# Designing a minibinder against a PqqD family protein

How does a small protein grip a surface that mixes oily side chains, exposed backbone and positive charge? This site, on a PqqD family protein from the Bacteroidota/Chlorobiota group, offers all three: a lysine-rich strand edge flanked by helices bearing nonpolar residues. Every structure and binding effect here is a prediction, made by evaluating modelled interfaces rather than by measurement.

Target sequence: MEMFKKKNIYEGLNLLDLKPVRTFEFVIQDDYKVTLLIPKFRDKILGKYLQPIIKKKFFKVKLDTLGSFVWLNCDGQTTVRELAEKLKKQFGDAAEPADERVARFIQQLYRGDCITFNI

Starting binder, 78 residues: DGELEVGFNFGQSSYTTALNIFEVLAKLIKRKGIKDPRRRRMAYRMAALYAAKYLGDSPEHRRHARRLLREARRLARQ

Here is the predicted structure of the unmutated complex.
């Protein structure tokens, strides 16, 4: 299995061996899709210039079916490699190429502070 | 009063993610109707910079970030 060589999350570590853990609350909607509830504004820059404009307490992020499945398996005990395997088992060809797509999705979640990693 | 809500689909590009976030924020900024040109420019700039944090550091992603900043400047002049 080809390893992802991106070092933008943890220098020197293989992303596929990291164990993502959810950091934000979420709800499961009636269609079984996940909506993340991201508390606004510990960011001083966003707070200074955007807080007066944004009145809601949460920034809501709606995930699709595949993204919801991956999110729900980010339990701090499942490696990215295992997540890709689970996704492939559950959704077959619709998930392919599963390793690359899961890794990309996990990196996007990490950039958004939605997950961290158990070491 | 505008939902602070964005979609995040499995398999979408980092640029699509950033653009979706920027568009929601820009819409809210426009609705607020900030009169001060300096504050308006800064609000749109901060929206673009916040959205750009979802991009990587590749040359392609740096071009995407510049595109967001250009659009922010354009919107601020309206």

The binder pairs a short strand with the target's strand, and a loop and two helices complete its binding face. Each mutant is made from, and compared with, the parent sequence, meaning the best design so far. Substitutions always refer to the binder.

## The second helix and the strand

Binder Ala43, in the second helix, only grazes target Tyr49, Leu50 and Ile53. Is p.Ala43Gly likely to make the binder stickier?

No, it is predicted to be less sticky. Glycine keeps just a faint contact with target Leu50. Losing the methyl group probably thins the packing and loosens the helix.

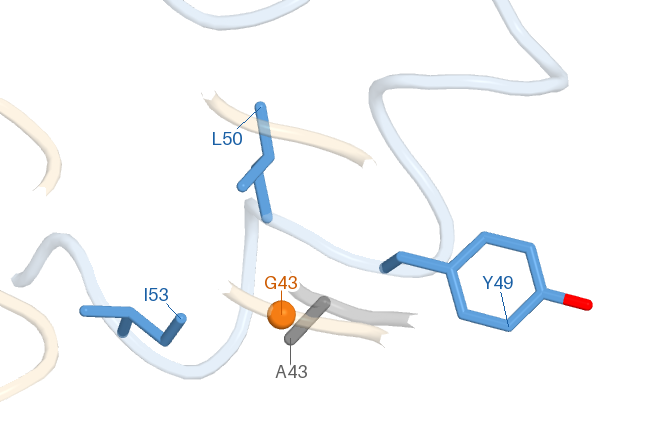
Binder p.Ala43Gly near target Tyr49, Leu50 and Ile53, with the old side chain gray, the new one orange and target residues blue. In every panel, a dashed line is a polar contact in that particular model; the discussion ignores those that don't recur across predictions.

Binder Leu4, on the strand, rests against target Ile54 and Phe59 and shares a backbone hydrogen bond with Lys60. Is p.Leu4Ile expected to bind less well than the parent sequence?

No, comparable binding is predicted. Isoleucine preserves those contacts, so either branched hydrocarbon seems to serve. The parent sequence stays.

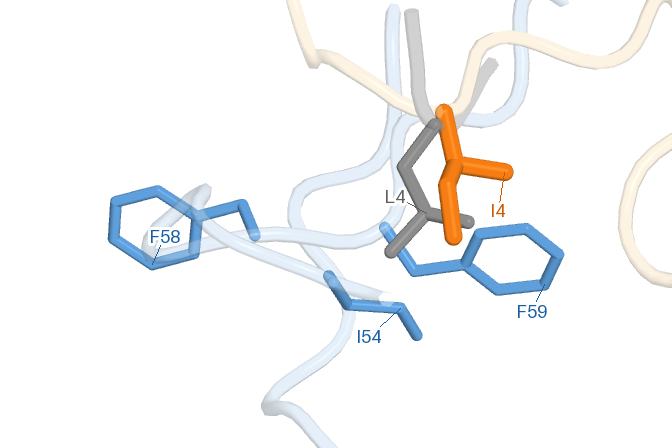
Binder p.Leu4Ile beside target Ile54, Phe58 and Phe59.

Binder Glu5 lies on the strand against target Lys60 and Lys62. How does p.Glu5Arg fare against the parent sequence?

It is predicted to fare worse. Arginine loses that packing and brings a positive charge close to target Lys62, plausibly trading attraction for repulsion.

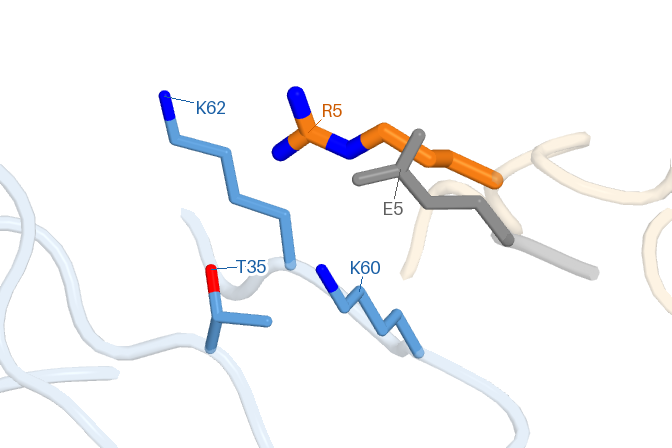
Binder p.Glu5Arg with target Thr35, Lys60 and Lys62.

Binder Met42, in the second helix, leans on target Tyr49. Is p.Met42Asp a good or a bad idea for binding?

A bad idea, as predicted binding drops. Aspartate still meets the tyrosine, so the contacts alone do not explain this. A short, charged side chain may cover the ring poorly, and it also favors helices less.

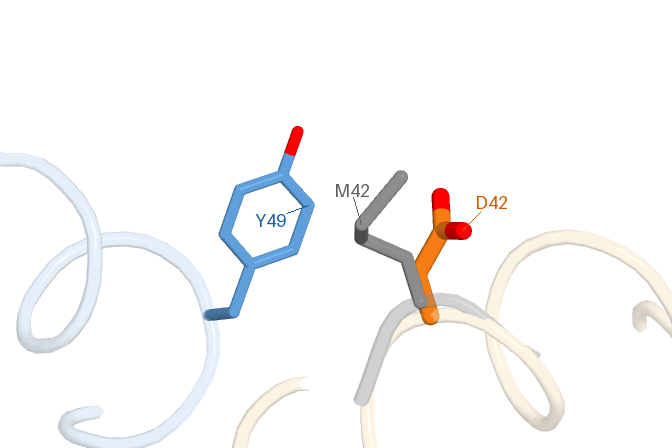
Binder p.Met42Asp next to target Tyr49.

## The strand, the loop and the first helix

Binder Leu4 covers target Ile54 and Phe59, while binder Phe8 nestles among target Val61, Leu63, Phe105, Gln108 and Leu109. By best estimate, does p.Leu4Tyr + p.Phe8Asn strengthen, weaken or preserve predicted binding?

It weakens binding greatly, by this computed estimate, and no reliable bound arrangement emerges. A small polar amide in a mostly oily pocket is a reasonable suspect, but the bulkier tyrosine could share the blame.

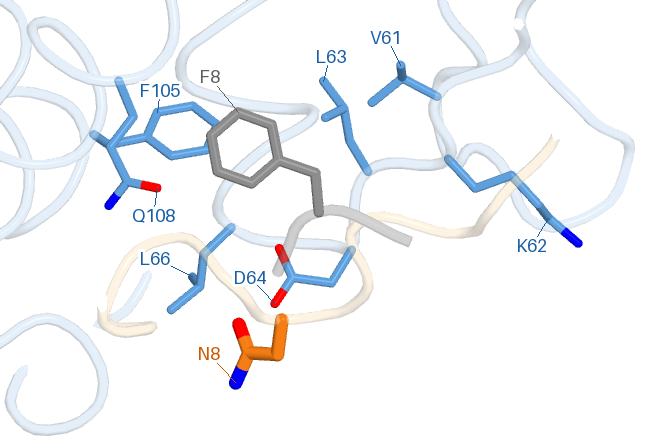
Binder p.Phe8Asn, overlaid on the parent's pose, among target Val61, Leu63, Phe105 and Gln108.

Binder Gly11, in the loop, brushes target Arg101 and Arg104, and binder Lys32, in the first helix, lies against target Ile53. Is p.Gly11Ala + p.Lys32Val likely to make the binder stickier?

No, it is predicted to be far less sticky, and the mutant cannot be placed with confidence. The loop may need a backbone shape or tight clearance that only glycine allows, though this pair does not separate the two effects.

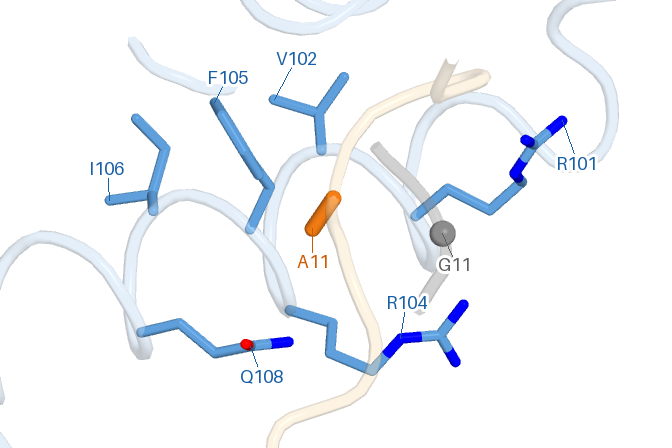
Binder p.Gly11Ala, overlaid on the parent's pose, near target Arg101, Arg104, Phe105 and Gln108.

Binder Phe10 reaches from the loop into a pocket of target Leu66, Gly67, Leu87, Arg101, Val102 and Phe105, while its backbone hydrogen-bonds to Asp64. Is p.Phe10Ala expected to bind less well than the parent sequence?

Yes, it is predicted to bind much less well, with no dependable pose. Only the ring is removed, which suggests that filling this pocket anchors the interface.

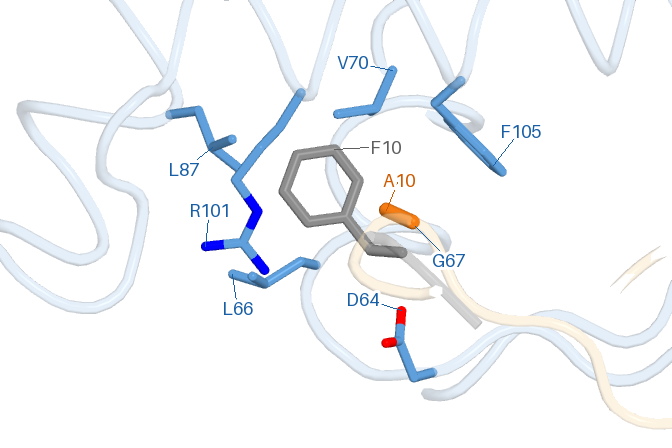
Binder p.Phe10Ala with target Asp64, Leu66, Leu87, Arg101 and Phe105.

Binder Leu4 sits on target Ile54 and Phe59, and binder Lys32 on target Ile53. How does p.Leu4Arg + p.Lys32Val fare?

It is predicted to fare worse. Valine still reaches target Ile53, but arginine finds no stable partner, and binder Val6 loses its backbone bond to target Lys60. A charge on this oily patch probably frays the strand. Because a pose survives with binder Val32 here, the earlier collapse more likely involves binder Ala11.

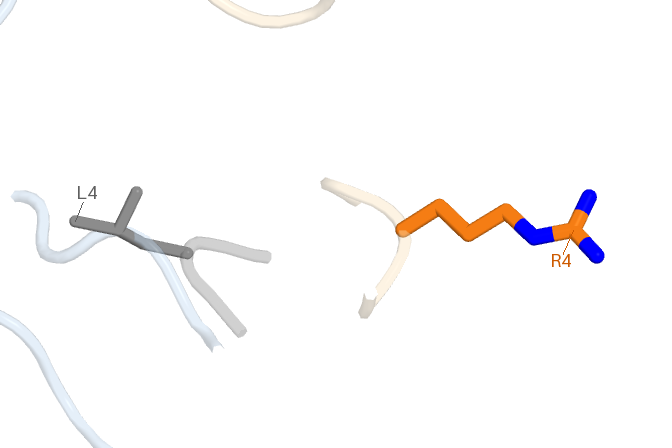
Binder p.Leu4Arg, with the parent overlaid on the mutant's pose and no target residue near enough to draw.

Binder Phe8 occupies the pocket of target Val61, Leu63, Phe105, Gln108 and Leu109, and pairs its backbone with Lys62. Is p.Phe8Met a good or a bad idea?

A good idea: predicted affinity rises, and this mutant becomes the parent sequence. Methionine has the same partners, so the contacts leave the gain unexplained. Its flexible, nonpolar chain may fit more comfortably than a rigid ring.

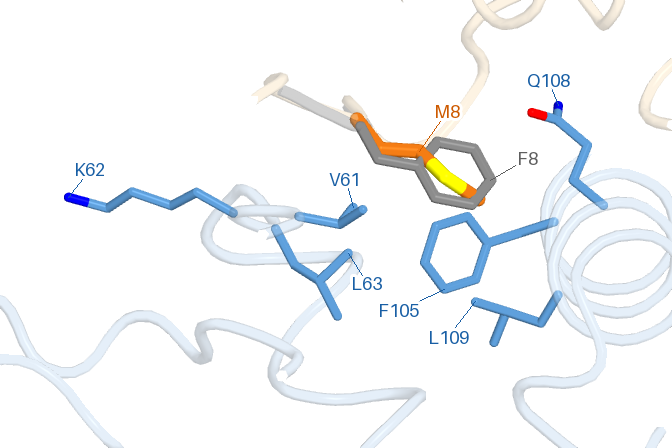
Binder p.Phe8Met among target Val61, Leu63, Phe105, Gln108 and Leu109.

## The helical face and its neighbors

Binder Ile29, in the first helix, touches target Ile53. By best estimate, does p.Ile29Trp strengthen, weaken or preserve predicted binding?

It weakens binding sharply, by this computed estimate, leaving no trustworthy model of the complex. The large indole probably crowds the target's helix or disturbs the binder's own packing.

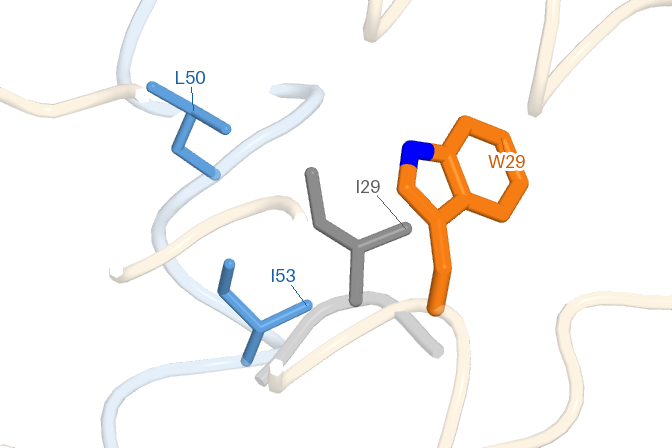
Binder p.Ile29Trp, overlaid on the parent's pose, beside target Leu50 and Ile53.

Binder Tyr54, in the second helix, lies over target Gly112, with a backbone hydrogen bond to Arg111. Is p.Tyr54Trp likely to make the binder stickier?

Yes, it is predicted to be stickier, and the substitution is carried forward. Tryptophan contacts target Ile38 and Gln108 as well as Gly112, and binder Ser14 now meets target Gln108. The target's glycine presumably leaves room for a broader ring to bury more surface.

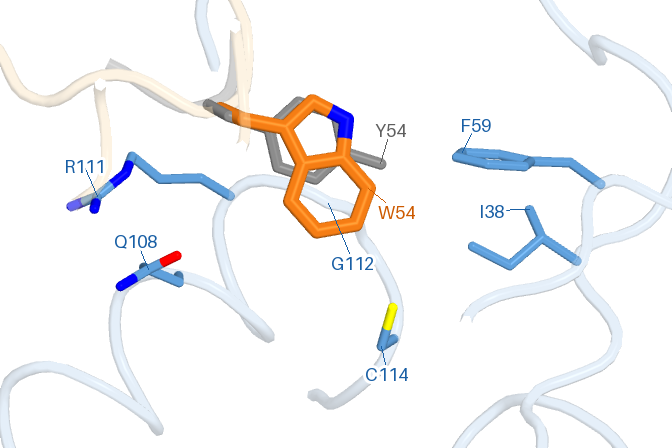
Binder p.Tyr54Trp with target Ile38, Phe59, Gln108, Arg111 and Gly112.

Binder Phe10 fills the pocket around target Leu66 and Phe105. Binder Arg39, in the second helix, rests on target Tyr49 and hydrogen-bonds to the backbone of Lys48. Is p.Phe10His + p.Arg39Leu expected to bind less well than the parent sequence?

Yes, it is predicted to bind far less well. The binder shifts, its strand pairs differently, and histidine merely skims target Arg101. Leucine keeps target Tyr49 but cannot make the hydrogen bond. A smaller, polar ring abandoning the pocket would fit the alanine result, although both substitutions may contribute.

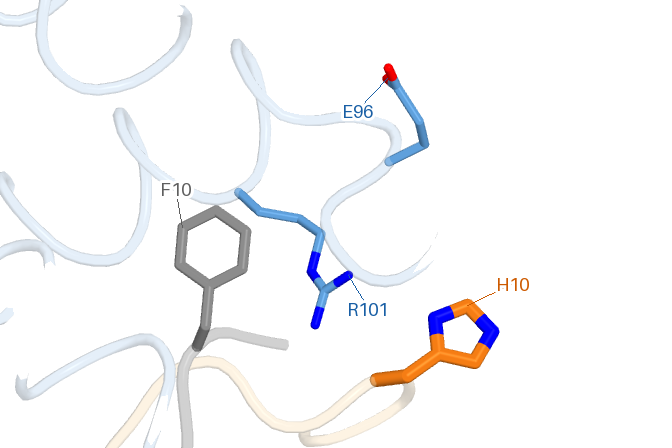
Binder p.Phe10His near target Glu96 and Arg101, with the parent overlaid on the mutant's pose.

Binder Gly7, on the strand, scarcely reaches target Lys62, and binder Met42 leans on target Tyr49. How does p.Gly7Lys + p.Met42Arg fare?

It is predicted to fare better and becomes the parent sequence. The direct contacts hardly change, while binder Leu4 gains target Leu46, binder Leu25 gains target Leu50 and Ile54, and some second-helix contacts are lost. Replacing glycine may steady the strand, and arginine, unlike aspartate, is long enough to lie across the tyrosine ring. Neither can be credited alone.

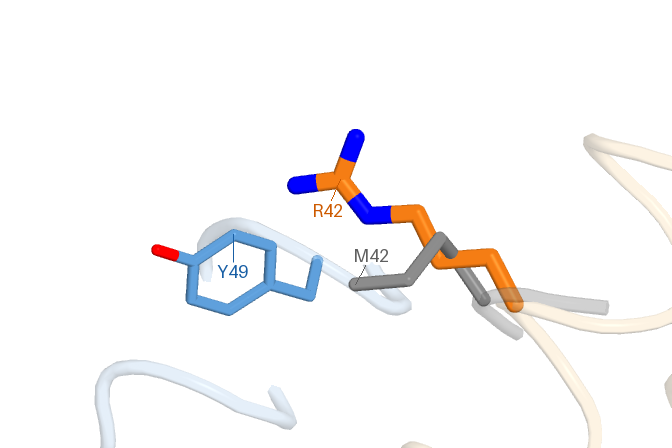
Binder p.Met42Arg next to target Tyr49.

Binder Leu49, in the second helix, makes glancing contact with target Ile45. Is p.Leu49Phe a good or a bad idea?

Neither, really: predicted binding holds steady, and the parent sequence stays. Phenylalanine reaches target Met1 and Phe4, but a chain end may be too mobile to reward this, and contacts by binder Glu3 and Leu4 are lost.

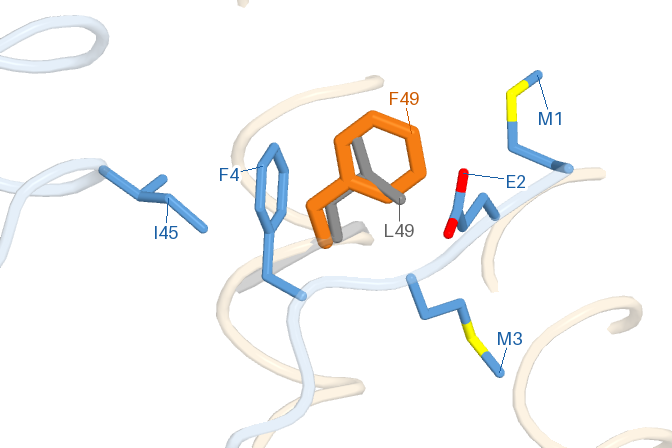
Binder p.Leu49Phe with target Met1, Phe4 and Ile45.

## The pockets and their margins

Binder Phe10 sits in its pocket, here also touching target Val70, while binder Leu28, in the first helix, grazes target Ile53. By best estimate, does p.Phe10Tyr + p.Leu28Phe strengthen, weaken or preserve predicted binding?

It preserves binding, by this computed estimate, and is not carried forward. Tyrosine stays in the pocket and hydrogen-bonds to the backbone of target Ala95, but gives up Gly67 and Phe105. Binder Phe28 meets target Ile54 and Lys56. The pocket apparently accepts either six-membered ring, though gains and losses could be cancelling.

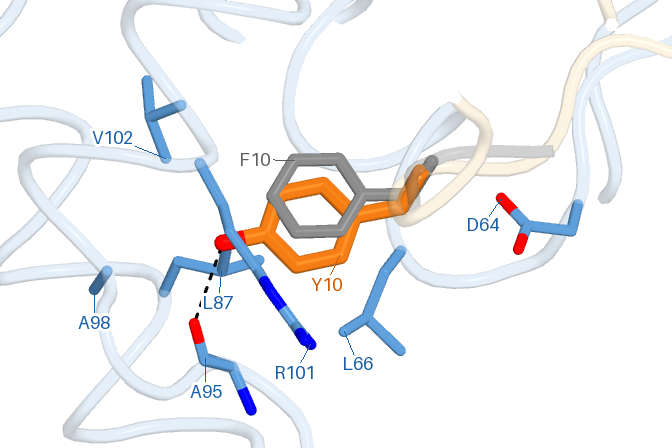
Binder p.Phe10Tyr among target Asp64, Leu66, Leu87, Ala95, Arg101 and Val102.

Binder Tyr50, in the second helix, nests against target Asp43, Ile45, Leu46 and Phe59. Is p.Tyr50Arg likely to make the binder stickier?

No, it is predicted to be less sticky. Arginine touches target Phe41 and Leu46, losing the other partners and forming no salt bridge with Asp43. This largely nonpolar patch seems to prefer a ring to a charge.

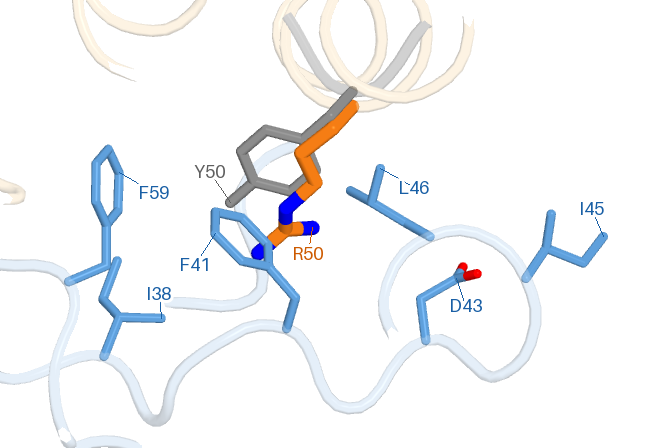
Binder p.Tyr50Arg with target Phe41, Asp43, Ile45, Leu46 and Phe59.

Binder Val6 lies on target Phe59 and Val61, and binder Met8 fills the pocket around target Leu63, Phe105 and Leu109. Is p.Val6Ile + p.Met8Ala expected to bind less well than the parent sequence?

Yes, it is predicted to bind much less well. Isoleucine retains valine's contacts, whereas alanine keeps only the backbone bond to target Lys62. The salt bridges from binder Glu3 and Glu5 also vanish. The emptied pocket is the likelier cause, though it is not tested alone.

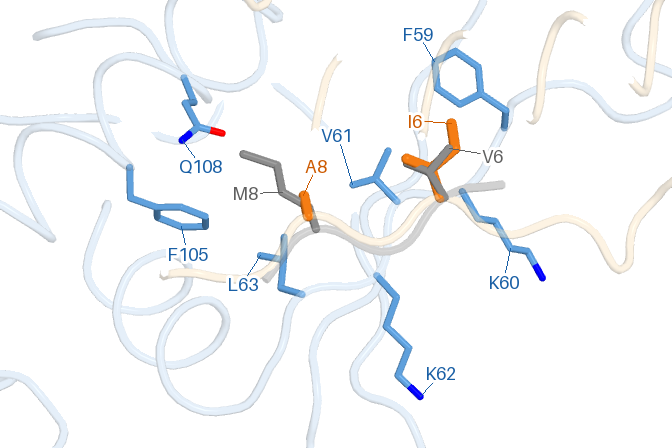
Binder p.Val6Ile + p.Met8Ala with target Phe59, Val61, Lys62, Leu63 and Phe105.

Binder Glu3, just before the strand, touches target Lys56 and forms a salt bridge with Lys60. How does p.Glu3Ala fare?

It is predicted to fare about equally, so the parent sequence stays. Alanine loses the bridge and only brushes target Lys56. This ion pair probably adds little because water competes for both charges.

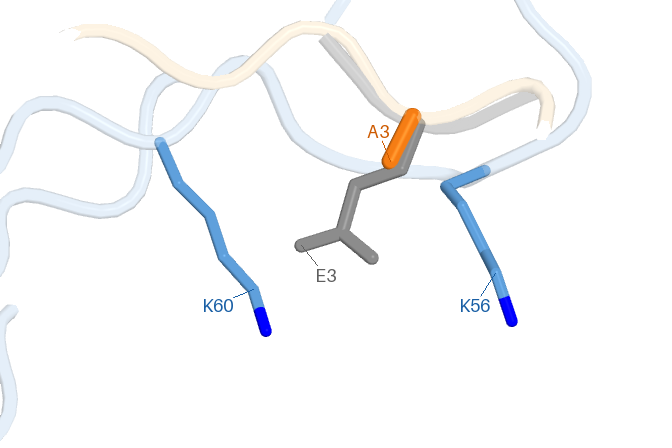
Binder p.Glu3Ala near target Lys56 and Lys60.

## The whole interface

The best design carries p.Gly7Lys + p.Phe8Met + p.Met42Arg + p.Tyr54Trp. It is predicted to bind far better than the starting binder, through a confidently modelled interface.

Final binder: DGELEVKMNFGQSSYTTALNIFEVLAKLIKRKGIKDPRRRRRAYRMAALYAAKWLGDSPEHRRHARRLLREARRLARQ

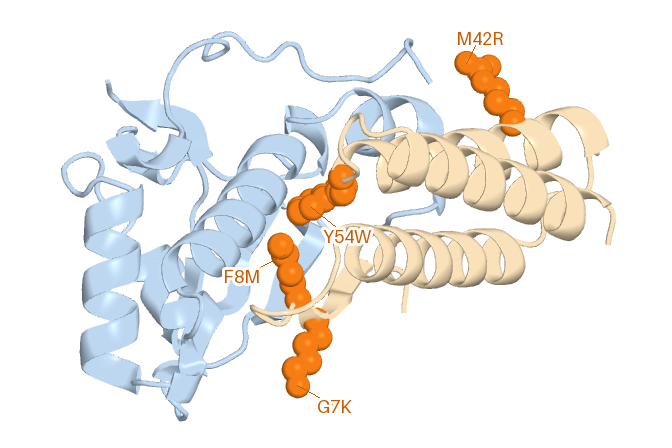
The final complex, with the target pale blue, the binder pale orange and side chains that differ from the start as orange spheres.

The predictions favor a binder strand that pairs with the backbone of target Lys60 and Lys62 and is held by nonpolar side chains. On the binder, that means leucine or isoleucine at 4, valine at 6, methionine in preference to phenylalanine at 8, and phenylalanine or perhaps tyrosine at 10. Glutamate suits position 5, facing the target's lysines, and glycine is the safer choice at 11.

On the binder's helices, they favor isoleucine at 29, alanine at 43, tyrosine at 50 and tryptophan at 54. Arginine at 42 is supported only together with lysine at 7.

They disfavor small or strongly polar residues at binder positions 8 and 10, arginine at 5, 50 and probably 4, tryptophan at 29, aspartate at 42 and glycine at 43. Peripheral contacts at 3 and 49 appear to matter much less than keeping the pockets filled.